Fitting a nanobody to an acyl carrier protein

How can a binder cover exposed hydrophobic side chains when acidic groups sit right beside them? Nonpolar surfaces tend to gain from leaving water, while carboxylates resist burial without a polar partner. This largely helical site on an acyl carrier protein from Streptomycetaceae presents both.

Target sequence: MNDITSEITGFLSAALRRQVEPDDDYFAQGLADSLFALELVTFVESRFALTVQVEDLDLDSFRTANRITEFVRSKTGATESGEAHGEGS

Starting nanobody: QWQLVESGGGLVQAGGSLRLSCTASGFTVSNNVVGWYRQTAGNEREWVAFILRSGGASYADSVKGRFTISRDNAKNTVYLQMNSLKPEDTAVYYCATARNWGYGEVSWGQGTPVTVSS

Backbone model:
Amino acid sequence: MNDITSEITGFLSAALRRQVEPDDDYFAQGLADSLFALELVTFVESRFALTVQVEDLDLDSFRTANRITEFVRSKTGATESGEAHGEGS
Amino acid sequence: QWQLVESGGGLVQAGGSLRLSCTASGFTVSNNVVGWYRQTAGNEREWVAFILRSGGASYADSVKGRFTISRDNAKNTVYLQMNSLKPEDTAVYYCATARNWGYGEVSWGQGTPVTVSS
């Protein structure tokens, strides 16, 4: 689990008030609703300085912390964004 | 302080149209995801639409093709254009946004009631 994924699971666990593992599909489990989707998109855009497009909201990109991590890497162009310029984690 | 004020609600005949406004202060609508929700008596709030920072819009299935969310950045206002209204669209409509810094911190307006008569 990388630093991006750890940060996302931390947010998810706090927001949903339960432990969320990187592959947990919290929408399929009924833990998340449309108000949570608003909060989640806001967090991802703000924390990673990116813009979510409507095509990104097909639920597959935001279903798990691992999927959000892949989305963040694809939008930021980083192989591991925390390590892009000589410092990792 | 982040504030949202809804307006534009009222009584309209089925098949008619209405435009709701959500004017923000304390933040800019272009820098935040803003959503519309609605609530009928005795029920939980139902998501209607939201507009992303990109300007892209997403809609609940029950309103797709009839409602359009948009914004006017100069007026710091988000709109919900409601067409082909049905009696089941009767509700109090609320706009909402989440703060960039806080887990679960959502700002709501006071709501604007919409009644669609048959």
């Amino acid at each position: 689990m990388n630093d991006i994924t750890s940060e996302i699971t931390g947010f998810l666990s706090a927001a949903l008030r339960r432990q969320v593992e990187p592959d947990d599909d919290y929408f399929a489990q009924g833990l998340a609703d449309s108000l949570f989707a608003l909060e989640l998109v806001t967090f991802v855009e703000s924390r990673f300085a990116l813009t979510v497009q409507v095509e990104d909201l097909d639920l597959d990109s935001f279903r798990t912390a691992n999927r959000i991590t892949e989305f963040v890497r694809s939008k930021t162009g980083a192989t591991e964004s925390g390590e892009a310029h000589g410092e990792g984690s | 302080q982040w504030q949202l004020v809804e307006s534009g609600g009222g009584l309209v005949q089925a098949g008619g149209s209405l435009r709701l406004s959500c004017t923000a202060s304390g933040f800019t609508v272009s820098n935040n995801v803003v959503g519309w929700y609605r609530q009928t008596a005795g029920n939980e709030r139902e998501w209607v639409a939201f507009i992303l920072r990109s300007g892209g819009a997403s809609y609940a299935d029950s309103v797709k093709g009839r409602f359009t969310i948009s914004r006017d950045n100069a007026k710091n206002t988000v709109y919900l254009q409601m067409n082909s209204l049905k009696p089941e669209d009767t509700a109090v409509y609320y706009c909402a946004t989440a703060r960039n810094w806080g887990y679960g911190e959502v700002s709501w307006g006071q709501g604007t009631p919409v009644t669609v008569s048959s």

The structures and outcomes here are computed predictions, plausible but untested by experiment. Numbering runs sequentially along each chain, with no antibody scheme.

At the start, the binder's framework residues Y37, W47 and W108 meet target S34 and L35, and CDR1 touches target L38. CDR2 reaches target E45 and the stretch from L50 to L57, while CDR3 lies along the target helix bearing L38, E39 and T42.

Q: What is the binding outcome of F50L, L52F and A96L together?

A: Predicted binding is impaired. In CDR2, binder L52 originally rests against target Q53, V54 and L57, while binder F50 has no lasting contact. A96 in CDR3 grazes target L38. The mutant cannot be placed reliably, so contacts do not reveal which mutation is responsible.

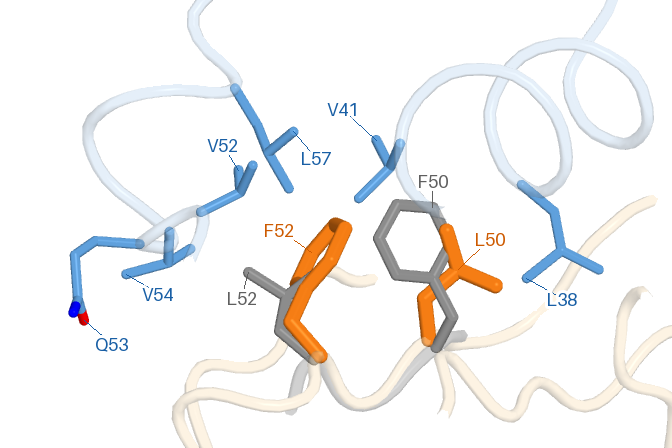
L52F and F50L near target L38, V54 and L57, with old side chains gray, new ones orange and target residues blue. The close-ups each come from a single predicted structure, whose polar contacts are dashed; the discussion ignores those that don't recur across predictions.

Q: Will the target be bound less tightly after W101P?

A: No, the prediction is tighter binding. The CDR3 tryptophan has no stable partner, whereas proline nestles against target F11, T42 and F43. Its compact ring probably suits this largely nonpolar patch and may also restrain the loop. W101P is carried forward.

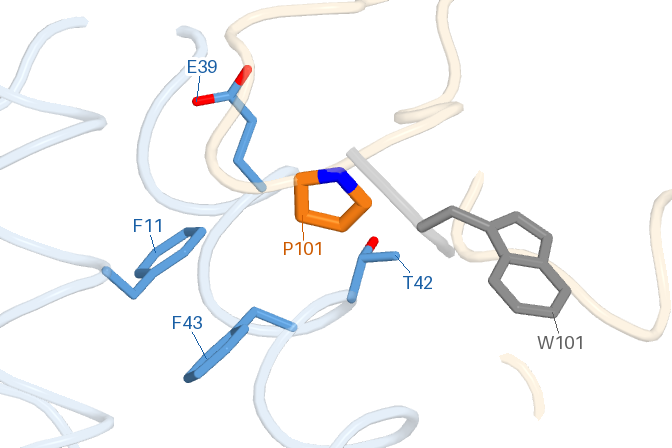
W101P beside target F11, T42 and F43.

Q: If the binder carries A96M, P101I and G104Y, does binding get stronger?

A: No, it is predicted to weaken greatly. These CDR3 mutations replace the proline lying on target F11, T42 and F43 and enlarge two small residues that skim target L38 and E39. Crowding or an altered loop shape could be responsible, but no dependable bound structure emerges.

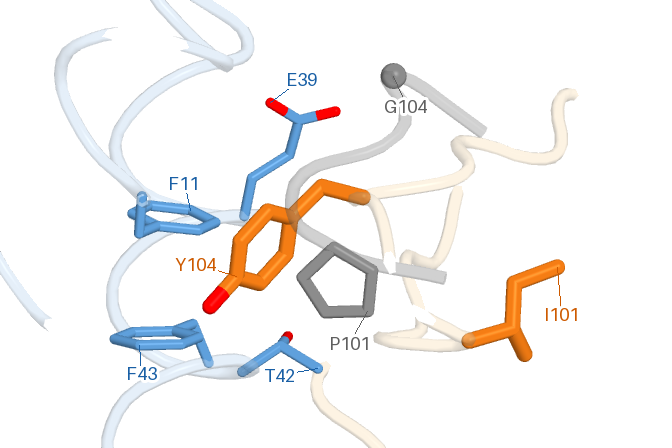
G104Y and P101I with target F11, E39, T42 and F43.

Q: How does A98V fare against the best design so far?

A: About equally, by prediction. Alanine at this CDR3 position already meets target E39 and T42, and valine adds target L38. The extra contact brings no clear benefit, so alanine stays.

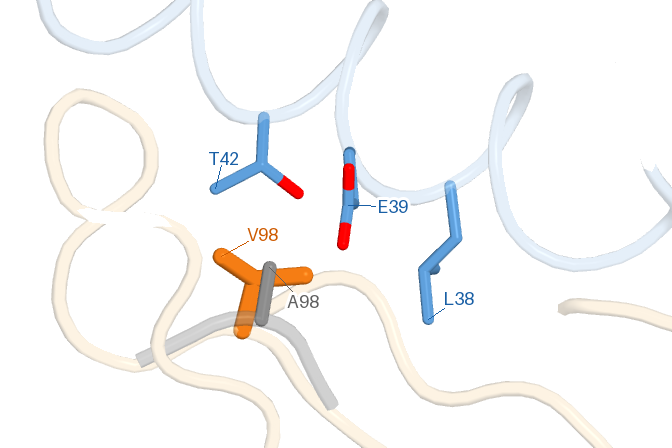
A98V beside target L38, E39 and T42.

Q: Do L52D, S54D and G56A help or hurt the interaction?

A: They are predicted to hurt badly. In CDR2, L52 lies against target Q53, V54 and L57, while binder S54 and G56 brush the target from T51 to V54. The mutant's placement is uncertain. Trading leucine for a charge and adding another carboxylate near an acidic target are both plausible costs.

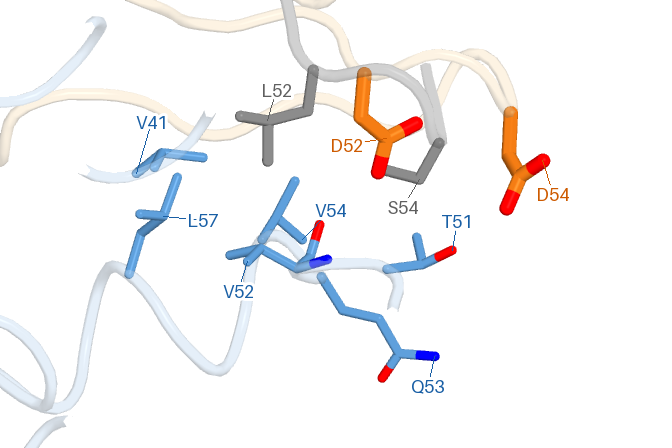
L52D and S54D near target Q53, V54 and L57.

Q: After G35Y, does the binder hold the target more or less avidly?

A: Far less avidly, the prediction says. This CDR1 glycine only just reaches target L38, and with tyrosine there is no convincing complex. The position probably lacks room for an aromatic ring.

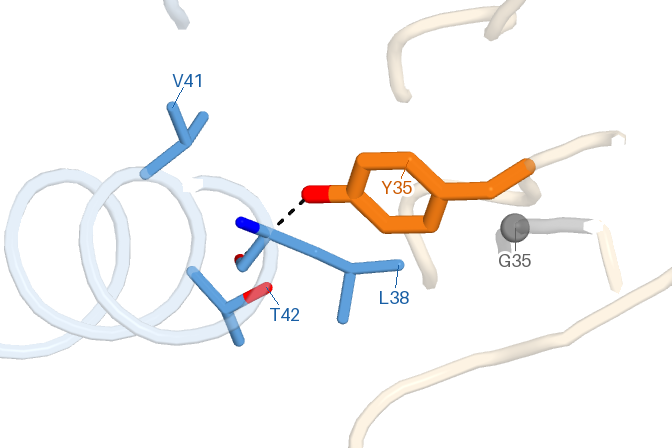
G35Y with target L38, V41 and T42.

Q: What does A96I do to binding?

A: Predicted binding is essentially unchanged. Isoleucine in CDR3 turns a glancing contact with target L38 into packing. Binder Y37 gains hydrogen bonds to target S34 and the L35 backbone but stops packing against that leucine. These changes may offset each other, and the mutation is set aside.

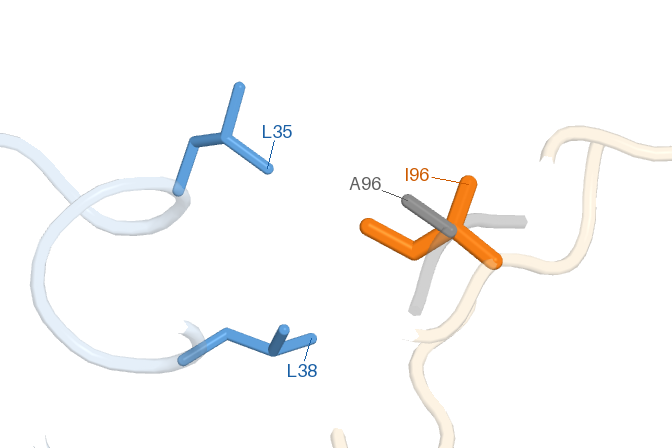
A96I beside target L35 and L38.

Q: Is the target held less tightly after S58K, A98V and Y103P?

A: No, it is expected to be held more tightly. In CDR2, serine scarcely reaches target L57, whereas lysine lies along target V54 and L57 and forms a salt bridge with target D58. A hydrocarbon stem with a positive tip seems well matched to that surface. In CDR3, V98 adds target L38, and P103 meets target F11, A14 and A15, replacing a tyrosine that by now has no steady partner. The binder's G104 backbone gains a hydrogen bond to target E39, while binder P101 leaves target T42. No single mutation can claim the gain, and all three are kept.

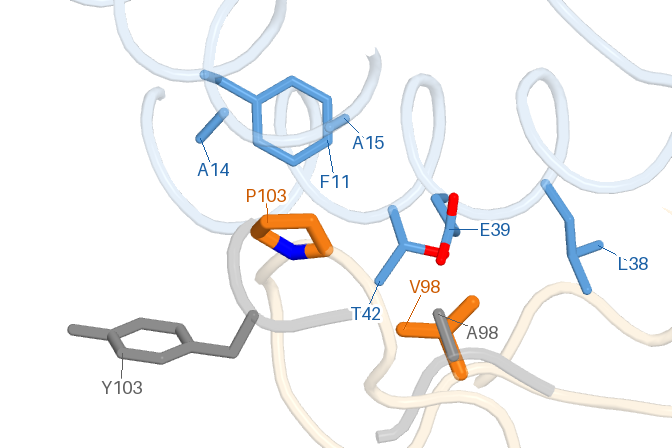
A98V and Y103P with target F11, A14, A15, L38, E39 and T42.

Q: With F50W, L52Y and R53K, does binding strengthen?

A: No, modelled binding weakens sharply. Beforehand, binder F50 and L52 share target L57, and binder R53 forms a salt bridge with target E45 and a hydrogen bond to the target's L50 backbone. Larger rings may crowd CDR2, and lysine may not reproduce arginine's bonds, but there is no trustworthy structure to check.

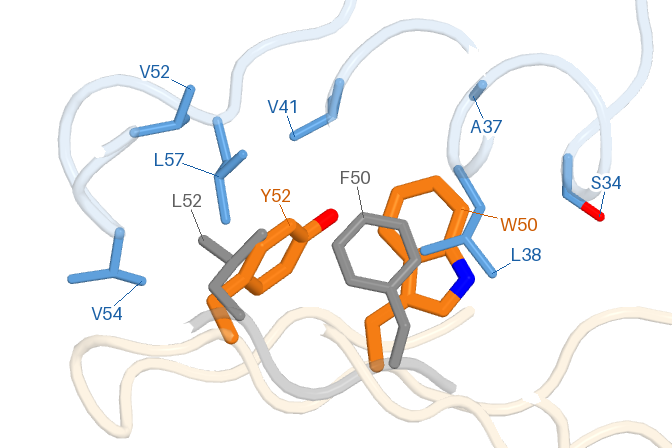
L52Y and F50W near target L38, V54 and L57.

Q: How does R53Y compare with the best design so far?

A: It is predicted to fare far worse. Tyrosine still touches target E45 but loses the salt bridge and the hydrogen bond to the target's L50 backbone. Binder K58, P103 and G104 also lose contacts with target V54, F11 and E39, respectively. Arginine's charged, hydrogen-bonding tip thus appears to anchor the wider interface.

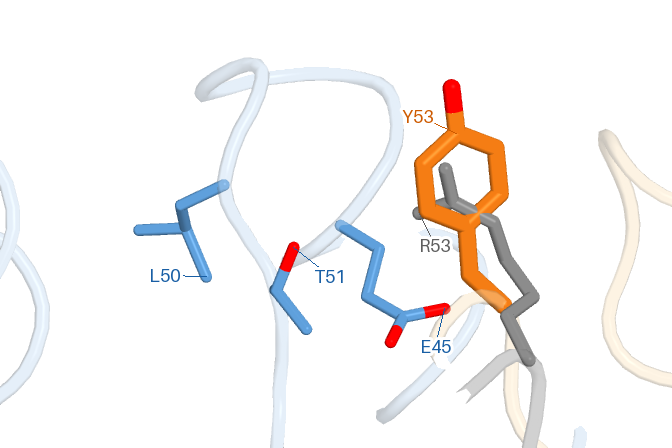
R53Y beside target E45, L50 and T51.

Q: Do V98A, P101D and E105S help or hurt?

A: Neither, really, as modelled. In CDR3, alanine retains valine's contacts with target L38, E39 and T42, and serine grazes target E39 just as glutamate does. Binder P101, now resting on target S46, gives way to an aspartate with no lasting contact, whose charge may remain in water. These mutations are not kept.

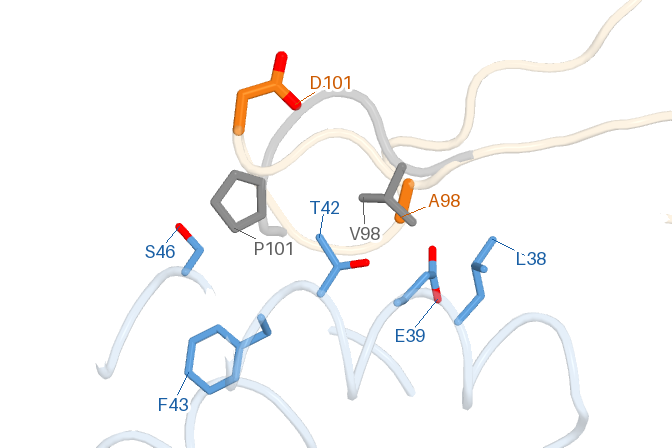
V98A and P101D with target L38, E39, T42 and S46.

Q: After F50V, G56F and A57Y, is binding more or less avid?

A: Computed binding is much less avid. The binder loses the F50 ring that lies on target L57 and gains rings at two CDR2 positions that skim target V54. A gap, crowding or both could result, though the mutant has no reliable placement.

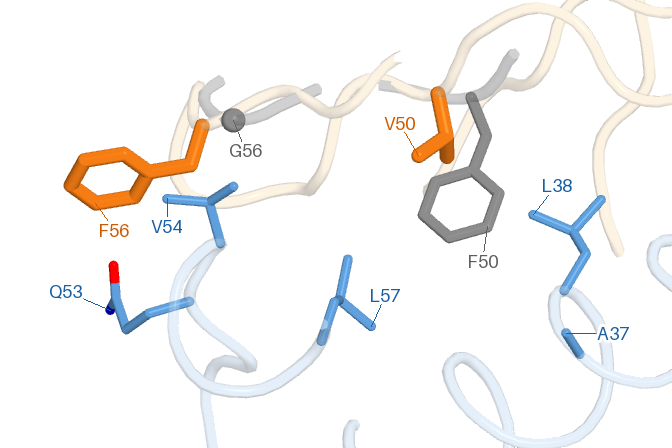
G56F and F50V near target L38, V54 and L57.

Q: What is the outcome of V34M, K58H and V98R?

A: Predicted binding is severely impaired. Binder V34 in CDR1 hardly touches target L38, but binder K58 pairs with target D58, and binder V98 sits against target L38, E39 and T42. Mostly neutral histidine may forfeit the salt bridge, and arginine may be too large. Without a credible complex, these remain guesses.

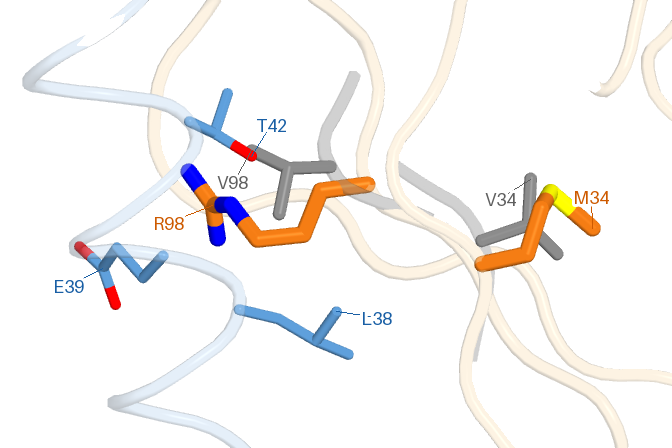
V98R and V34M with target L38, E39 and T42.

Q: Will G35P, L52I and V98W leave the target less tightly bound?

A: Yes, far less tightly in the prediction. Binder G35 and V98 both border target L38, where proline could strain the backbone and tryptophan could clash. Isoleucine changes the shape offered to target Q53, V54 and L57. No clear bound arrangement emerges to separate these effects.

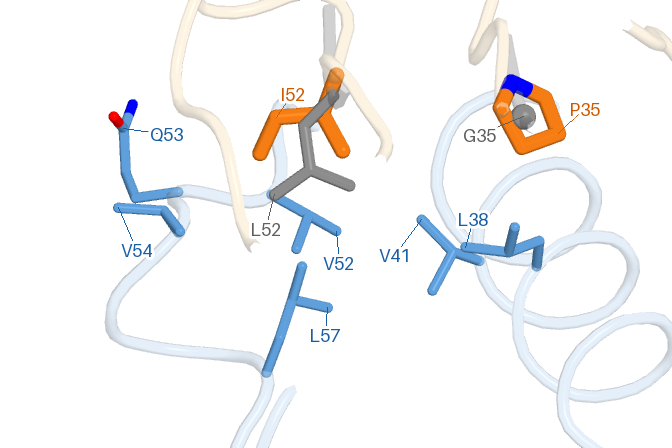
L52I and G35P near target L38, Q53, V54 and L57.

Q: If the binder carries R53H, K58N and V106Y, does it bind more strongly?

A: No, binding is expected to weaken greatly. In CDR3, tyrosine keeps valine's packing on target L35 and E39 and adds hydrogen bonds to both. However, CDR2 loses its salt bridges to target E45 and D58 and its bond to the target's L50 backbone, and binder P103 leaves target F11 and A14. These losses seem to outweigh the new contacts.

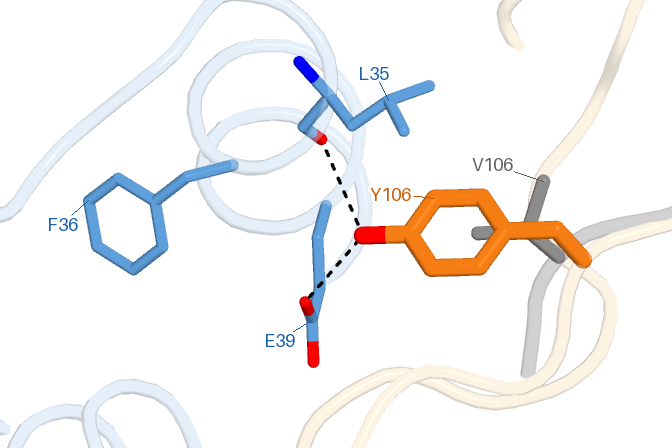
V106Y beside target L35, F36 and E39.

Q: How does a mutant with L52F, A57R and P103Y fare?

A: Worse, by prediction. Binder F52 exchanges target Q53 for V41, binder R57 only grazes target V54 as alanine does, and binder Y103 gives up proline's contacts with target F11, A14 and A15. The salt bridge from binder R53 to target E45 disappears, perhaps because CDR2 shifts, as does the bond from binder G104 to target E39.

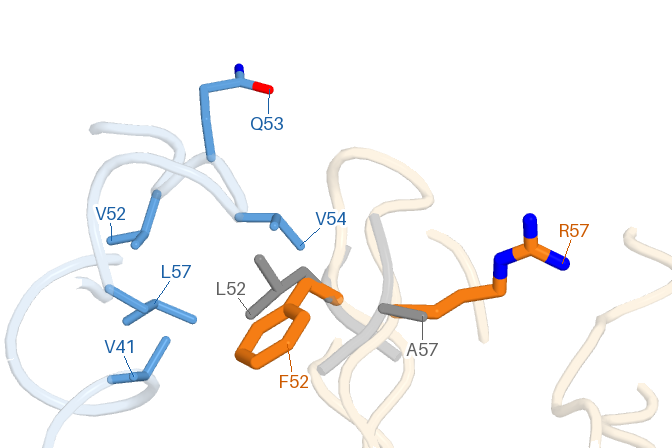
L52F and A57R near target V41, Q53, V54 and L57.

Q: Do A96I, G102Y and P103Y help or hurt the interaction?

A: They are predicted to help. In CDR3, Y102 covers target F11 and F43, where glycine only brushes target F11 and E39. Binder I96 and F50 now press on target L38, and binder Y37 rearranges its hydrogen bonds at target S34 and L35. Binder Y103 again loses proline's contacts, and binder G104 loses its bond to target E39. Since A96I alone is neutral in an earlier design, the new aromatic packing is a plausible source of the gain, but no mutant isolates it. All three are kept.

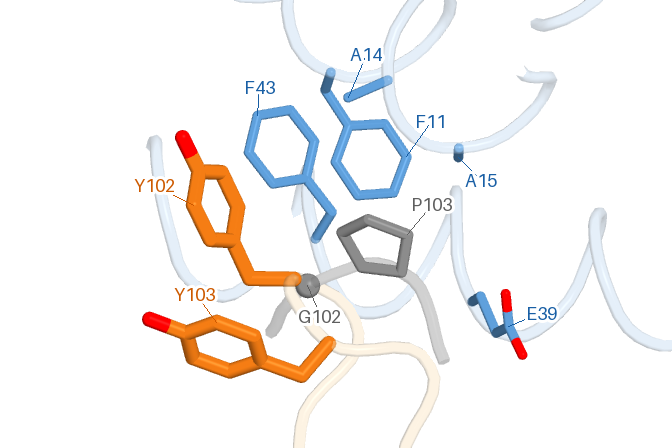
G102Y and P103Y with target F11, A14, A15 and F43.

This last mutant is the best overall, differing from the start by S58K, A96I, A98V, W101P and G102Y. Its predicted binding is far better than the starting nanobody's, with moderate confidence in the modelled interface.

Final sequence: QWQLVESGGGLVQAGGSLRLSCTASGFTVSNNVVGWYRQTAGNEREWVAFILRSGGAKYADSVKGRFTISRDNAKNTVYLQMNSLKPEDTAVYYCITVRNPYYGEVSWGQGTPVTVSS

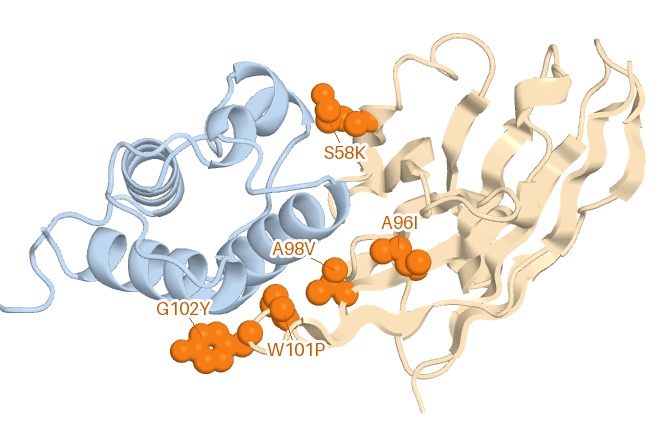
The whole final complex, with the target pale blue, the binder pale orange and side chains that differ from the start as orange spheres.

The predictions favor a binder that covers this target's hydrophobic patches and pairs positive charges with two of its acids. In CDR2, that means arginine at 53 for target E45 and the L50 backbone, lysine at 58 for target D58, and leucine at 52 for target V54 and L57. Binder V33, F50, I96 and V98 surround target L38, although alanine does about as well at 96 or 98. Binder P101 and Y102 offer rings to target F11 and F43, while binder Y37, W47 and V106 hold target S34 and L35. Single mutations support binder R53, P101 and G35 most directly.

The predictions disfavor losing the arginine or putting bulk at binder position 35. Less certainly, because the mutations come in groups, they also disfavor acids or extra aromatic rings in CDR2 and large side chains at binder position 98.